Designing a minibinder against the M160 SRCR domain

The target is an SRCR domain of human scavenger receptor cysteine-rich type 1 protein M160.

Target sequence: LRLVNGDGPCSGTVEVKFQGQWGTVCDDGWNTTASTVVCKQLGCPFSFAMFRFGQAVTRHGKIWLDDVSCYGNESALWECQHREWGSHNCYHGEDVGVNCY

Starting binder: QLSNAARLAYDRALLPAIIKNLREALRAARRQPRLSKRMVRQLEETIAVAEEKLREMPPSEETRRRREEVRALIQQLADVVREKQ

Structure prediction before any mutation:
């Protein structure tokens, strides 16, 4: 798990590594509970873990996760419920970004 | 339970982050001639979480100006969401 193209290590587009490749997460069903799991997993602040607006749509590559649903106690994002890896109906304009505060 | 000093320090650090995130959201919403359903959903959740955080904060003179700014940004964002649906 990493955040890229943000204002620092705790801000940016969410990427997960699967089968040796980094890919993004689609924002279908995404809420602050999932953002909190991301921020916690990275060791970032999570008191105000929020969806990041204003990302540039210039990403290419895989979209790994869609319909992510978290209880909030997961230690890793992929432990939340989600569609099969690589299964989605999205494009990169729907990639999730987070701000961790 | 946090001491009063620890709570004020927490609120003082949190308010600039809320303001920054609300300004980013407002800027993104204003750039769009219309808002998609998914963007409306994300904007509405952003408003709801900011309102909840503000509600949890005890009033203090030290945070008054920034709390007022958060309320103003929430109202502006809610207005844009209504206008561009």
């Amino acid at each position: 798990l990493r955040l890229v193209n943000g204002d620092g290590p705790c801000s940016g587009t969410v990427e997960v590594k699967f089968q040796g490749q980094w890919g993004t997460v689609c924002d279908d069903g995404w809420n602050t509970t999932a953002s909190t799991v991301v921020c916690k997993q990275l060791g970032c602040p999570f008191s105000f873990a929020m969806f990041r607006f204003g990302q540039a749509v210039t990403r290419h590559g895989k979209i790994w996760l869609d319909d992510v649903s978290c209880y909030g106690n997961e230690s890793a994002l992929w432990e939340c419920q989600h569609r099969e890896w690589g299964s989605h109906n999205c494009y990169h304009g729907e990639d999730v970004g987070v701000n961790c505060y | 339970q946090l001491s009063n000093a620890a709570r004020l320090a927490y609120d003082r650090a949190l308010l600039p982050a809320i303001i920054k995130n609300l300004r980013e959201a407002l800027r993104a919403a204003r750039r769009q001639p219309r808002l998609s359903k998914r963007m409306v959903r994300q904007l509405e959740e952003t408003i709801a979480v900011a309102e909840e955080k503000l509600r949890e904060m005890p009033p203090s003179e030290e945070t008054r100006r920034r709390r007022e700014e958060v309320r103003a940004l929430i109202q502006q964002l809610a207005d844009v969401v209504r206008e561009k649906q």

Every structure and every effect on binding described here is a computed prediction, not a measurement.

Is the I18V+R41M+E45L mutant worse at binding than the starting design, our baseline? Yes, it is predicted to be far worse, and is dropped. In the baseline, binder Ile18 rests against target Phe48, while binder Arg41 and Glu45 hydrogen-bond to the target backbone, the former at Asp27 and Trp30, the latter at Thr32. Greasy side chains cannot make such bonds, but the mutant cannot be placed reliably on the target, so the cause stays open.

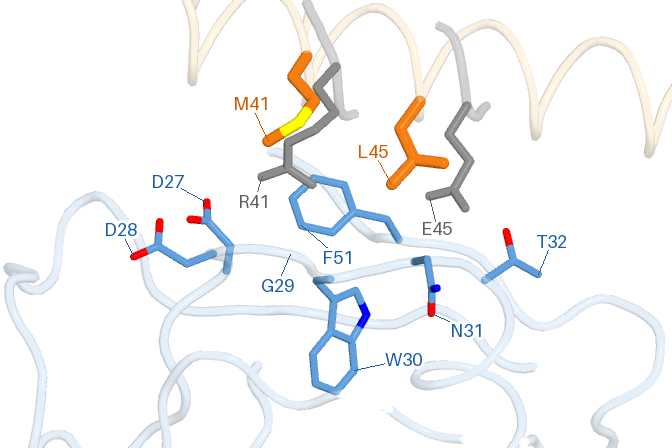
E45L and R41M near target Asp27, Trp30 and Thr32, with old side chains gray, new ones orange and target residues blue. Each close-up shows one of several predicted models, with close polar atoms joined by dashes; the description keeps to bonds found in a majority of the models.

Is E24Q+L43F worth making? Not for binding; no change is expected, and the baseline stays. Glutamine removes the negative charge that binder Glu24 holds near target Asp7, but here it also gives up a hydrogen bond to target Asn99 and only grazes the surface. Binder Phe43 leans on target Phe53, as leucine did.

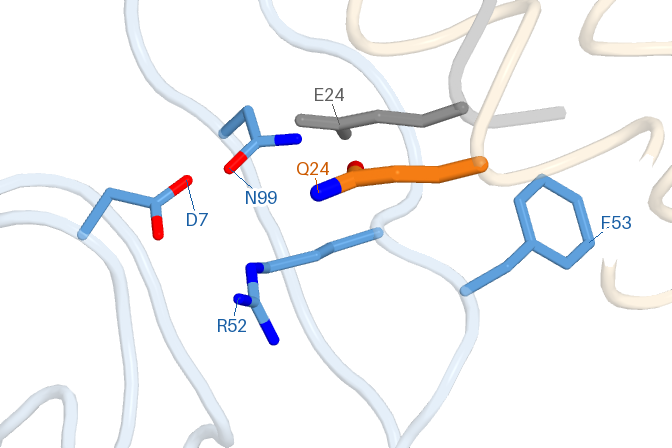
E24Q beside target Asp7, Arg52, Phe53 and Asn99.

Suppose we introduce Y10R+L43F. What happens to binding? Probably little, by the prediction, so neither swap is taken. Binder Tyr10 touches and hydrogen-bonds to target Ser47, whereas arginine finds no lasting partner. Binder Phe43 again takes over leucine's contact with target Phe53. The link to Ser47 therefore looks dispensable.

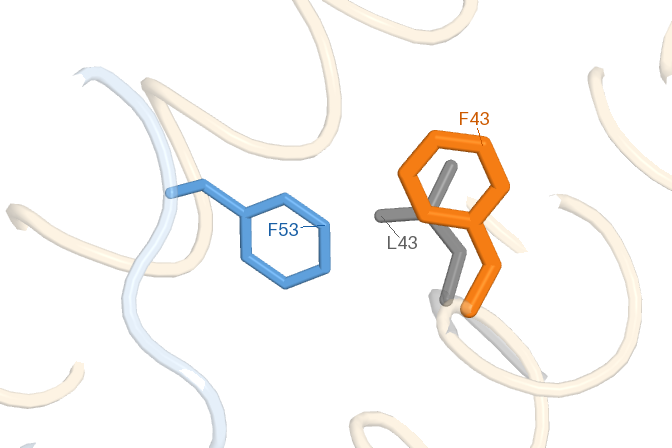
L43F next to target Phe53.

What is the call on L14F+I18V: keep, cut or indifferent? Cut; predicted binding worsens. Binder Leu14 and Ile18 both lie against target Phe48. Their replacements settle elsewhere, the phenylalanine on target Tyr101 and the valine on target Met50 and Tyr101. Uncovering Phe48 may cost more than these contacts return, though we cannot separate the two swaps.

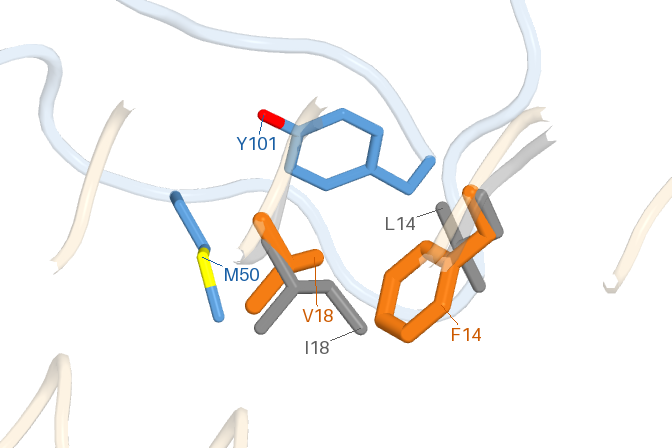
I18V and L14F near target Met50 and Tyr101, with the old binder overlaid on the new pose.

Does Q42R+R66K+R71E improve, impair or maintain binding? It is predicted to impair it, so we discard it. Binder Gln42 hydrogen-bonds to the backbone of target Trp30 while lying against target Phe51 and Phe53. Arginine keeps both rings but trades that bond for a salt bridge to target Asp27. Binder positions 66 and 71 have no stable target contact, which makes this trade the likeliest cause, though an unproven one.

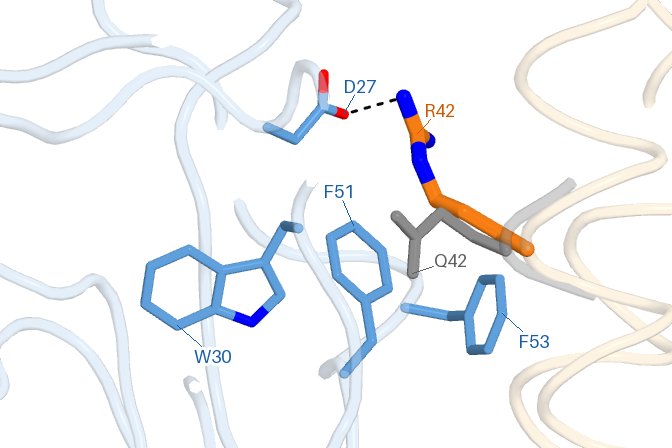
Q42R among target Asp27, Trp30, Phe51 and Phe53.

Is R38N+E45H predicted to bind more strongly? No, it appears weaker, and the baseline stands. Binder Arg38 forms a salt bridge with target Asp27 and reaches target Gly93 and Glu94; the shorter, neutral asparagine holds only Asp27, without the charge pairing. Binder His45 touches target Thr32 but lacks glutamate's bond to its backbone. The binder also shifts and loses contacts with target Phe48, suggesting that these polar links help position it.

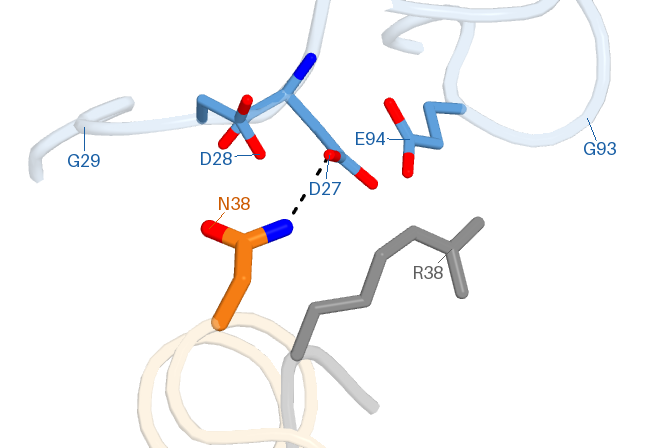
R38N near target Asp27, Gly93 and Glu94.

Is Y10H+E45L a poorer binder than the baseline? No, it is computed to be equivalent, and is not adopted. Binder His10 only brushes target Ser47, and binder Leu45 stays against target Asn31 while losing the bond to target Thr32. Since E45L is tolerated here, it probably does not explain the first mutant's collapse by itself.

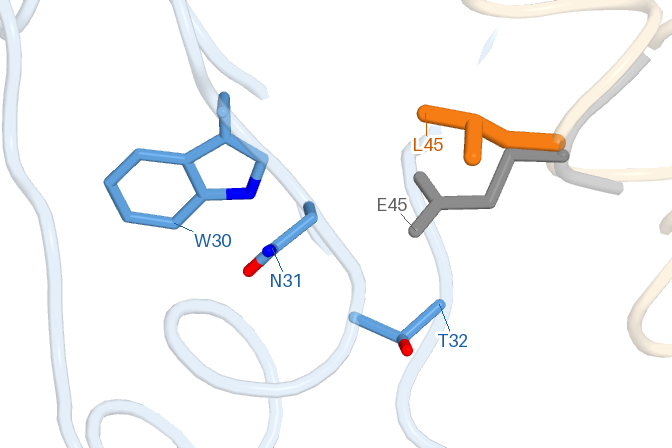
E45L beside target Trp30, Asn31 and Thr32.

Would A17H+E24Q+P33E be worth the trouble? Not for binding, which is expected to stay level, so the baseline remains. Binder His17 meets target Tyr101 as alanine did, and binder position 33 has no settled partner either way. Binder Gln24 sheds the charge near target Asp7 and keeps the bond to target Asn99, but binder Lys20 loses its salt bridge to Asp7. Gain and loss may cancel.

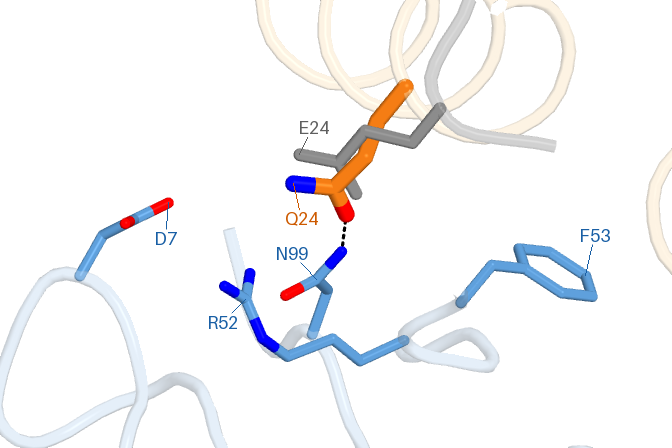
E24Q with target Asp7, Arg52, Phe53 and Asn99.

What would happen if the binder carried N21W+A25I+E45Q? Its predicted binding weakens greatly, and we set it aside. In the baseline, binder Asn21 sits against target Phe48 and Met50 and bonds to target Asn99, binder Ala25 meets target Phe53, and binder Glu45 holds target Thr32. Extra bulk at 21 and 25 plausibly spoils a close fit, but there is no trustworthy model of the mutant complex to confirm it.

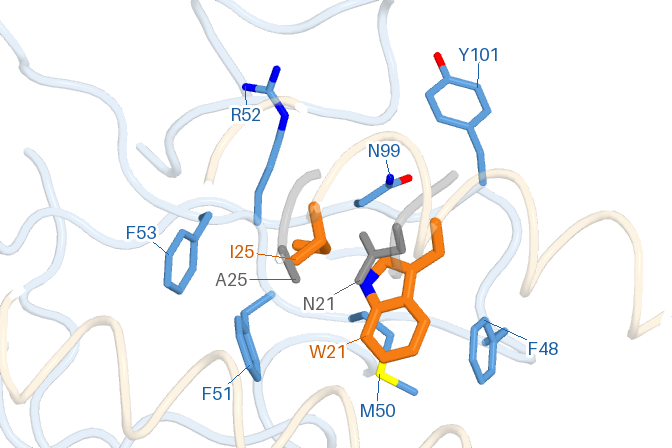
N21W and A25I near target Phe48, Met50, Phe53 and Asn99.

Do we keep A17D+A25Y, cut it or shrug? Cut it; modelled binding falls sharply. Binder Asp17 still touches target Tyr101, while binder Tyr25 spreads over target Met50, Phe51 and Phe53 and bonds to the Phe51 backbone. Yet the binder moves, losing contacts with target Phe48 and the salt bridge to target Asp7. The tyrosine may push it out of place, and a carboxylate may sit poorly against an aromatic ring.

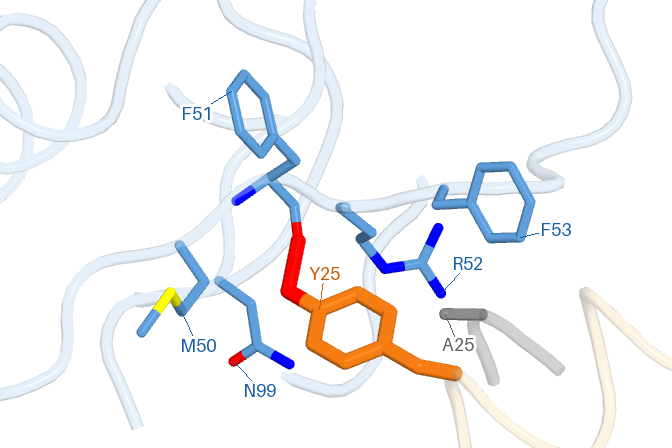
A25Y beside target Met50, Phe51 and Phe53.

What is your estimate for N21W+A25Y: improved, impaired or maintained? Impaired, says the prediction, so it goes no further. Binder Trp21 touches target Phe48, Asn99 and Tyr101 but lacks asparagine's hydrogen bond. Binder Tyr25 bonds to target Asn99 and the backbone of target Phe51 and Phe53. Again the binder shifts and the bridge to target Asp7 breaks, so local gains seem to come at the expense of the wider fit.

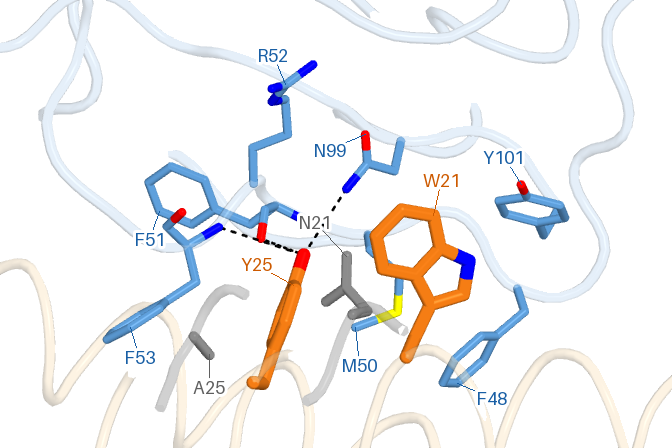
N21W and A25Y among target Phe48, Phe51, Phe53, Asn99 and Tyr101.

Should we expect L14F+Q42W+L43Y to bind more tightly? No, it is predicted to bind more weakly, and is rejected. Binder Phe14 adds target Tyr101 to its Phe48 contact, and binder Tyr43 stays on target Phe53. Binder Trp42 hydrogen-bonds to target Asp27 instead of the Trp30 backbone. Arginine lost that same backbone bond, hinting that it matters, although L14F has also appeared in a weaker mutant before.

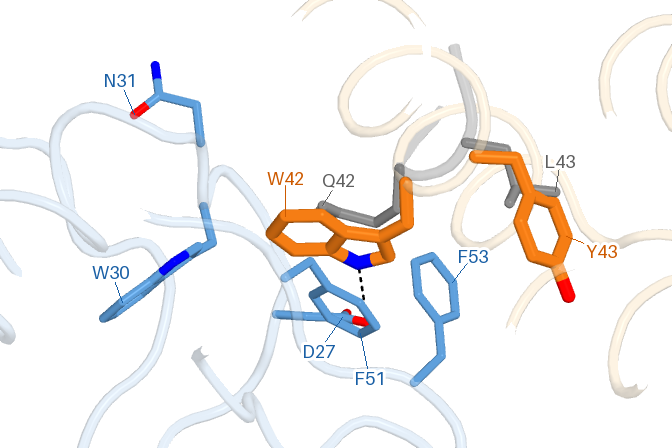
Q42W and L43Y near target Asp27, Trp30, Phe51 and Phe53.

Does K20W+A25V bind worse than the baseline? Yes, by the prediction, so both swaps are dropped. Tryptophan reduces the salt bridge between binder Lys20 and target Asp7 to a hydrogen bond. Binder Val25, though larger than alanine, merely skims target Phe53, and binder Arg38 loses its bridge to target Asp27. Lost charge pairing, a poorer fit or both could be responsible.

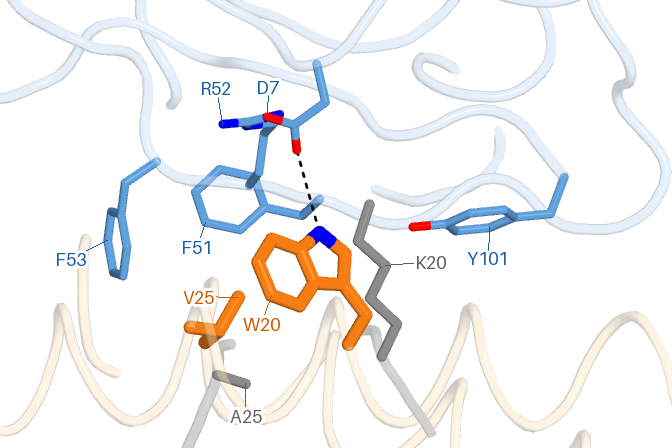
K20W and A25V near target Asp7, Arg52 and Phe53.

How about E24Q+E51R: is it worth it? Probably, yes. A gain in binding is predicted, and this mutant becomes the baseline. Binder Gln24 keeps the bond to target Asn99 without setting a negative charge beside target Asp7. Binder position 51 has no stable target contact before or after, and binder Arg41 loses its bonds to the target backbone at Asp27 and Trp30. Relief of repulsion is a tempting explanation, but two earlier mutants with E24Q came out level, so the contacts do not fully explain the gain.

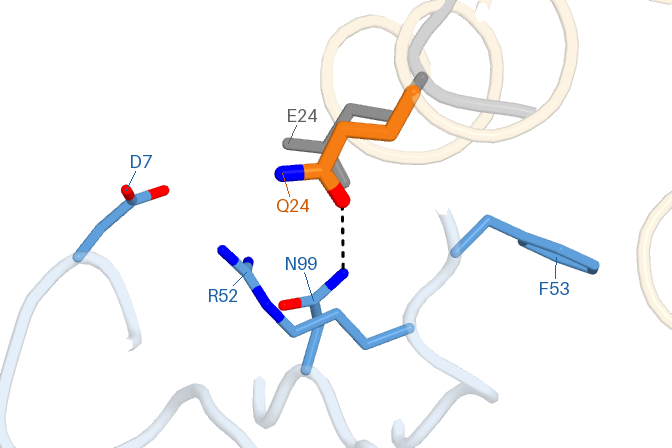
E24Q amid target Asp7, Arg52, Phe53 and Asn99.

Suppose A17F+K53A is added to this baseline. What follows? Binding is expected to improve, and both swaps are carried forward. Where alanine touched only target Tyr101, binder Phe17 nestles against target Phe48, Met50, Asn99, Cys100 and Tyr101. Binder Ala53 still meets target Phe48 but forfeits lysine's bond to the backbone of target Ser47. A ring covering this largely hydrophobic patch is the likely source of the gain, though neither swap is tested alone.

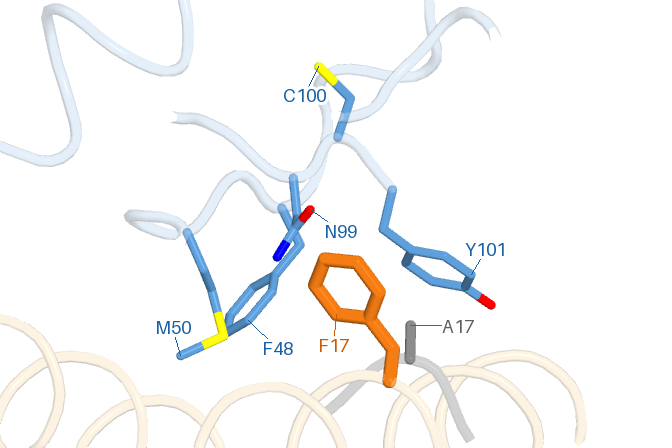
A17F among target Phe48, Met50, Asn99, Cys100 and Tyr101.

And your call on Y10K+A13G+L43F: keep, cut or indifferent? Keep; predicted binding improves, and all three join the baseline. Binder Lys10 gives up the contact that tyrosine had come to make with target Tyr101. Binder Gly13 makes a backbone hydrogen bond to Tyr101, which alanine scarcely reached, and binder Asp11 now bonds to it too. Binder Phe43 remains on target Phe53. Since L43F appeared in two neutral mutants, the rearrangement around Tyr101 seems the likelier cause.

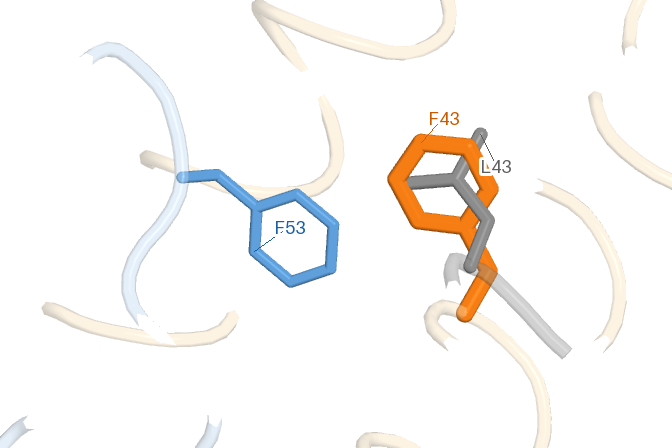
L43F against target Phe53.

That mutant is the best design overall. It carries Y10K+A13G+A17F+E24Q+L43F+E51R+K53A, has a confidently modelled interface, and is predicted to bind far better than the start.

Final binder: QLSNAARLAKDRGLLPFIIKNLRQALRAARRQPRLSKRMVRQFEETIAVAREALREMPPSEETRRRREEVRALIQQLADVVREKQ

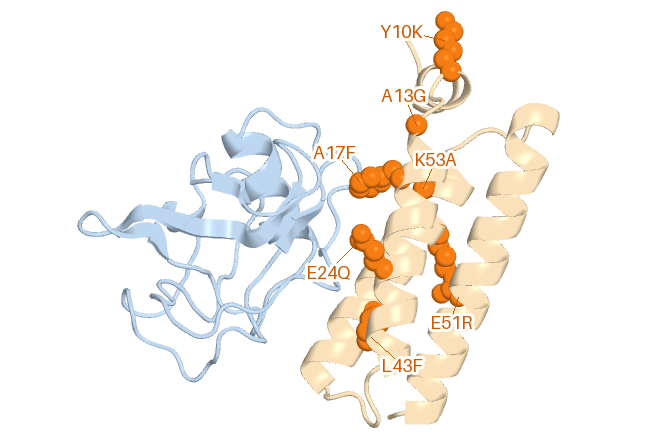
The whole final complex, with the target pale blue, the binder pale orange and side chains that differ from the start as orange spheres.

So what does this target want? The predictions favor hydrophobic cover for target Phe48, Met50 and Tyr101, supplied by phenylalanine at binder position 17 with support from binder Leu14, Ile18, Val49 and Ala53. Binder Asp11 and the backbone at 13 and 14 add hydrogen bonds to Tyr101. Around target Phe53, they favor small binder residues, Ala25 and Ala28, alongside Thr46 and either leucine or phenylalanine at 43.

Among the polar contacts, they favor positive binder side chains facing the target's acids: Lys20 for Asp7, and Arg38 for Asp27 and Glu94. Neutral amides suit binder positions 21 and 24, near target Asn99, and position 42, which bonds to the backbone of target Trp30.

They disfavor enlarging binder Ala25, putting bulky residues at 21 or 42, and removing the charge at 20 or 38. Every mutant with such a swap is predicted to bind worse, often despite new contacts. Each also carries other swaps, so these are patterns across mutants rather than isolated effects.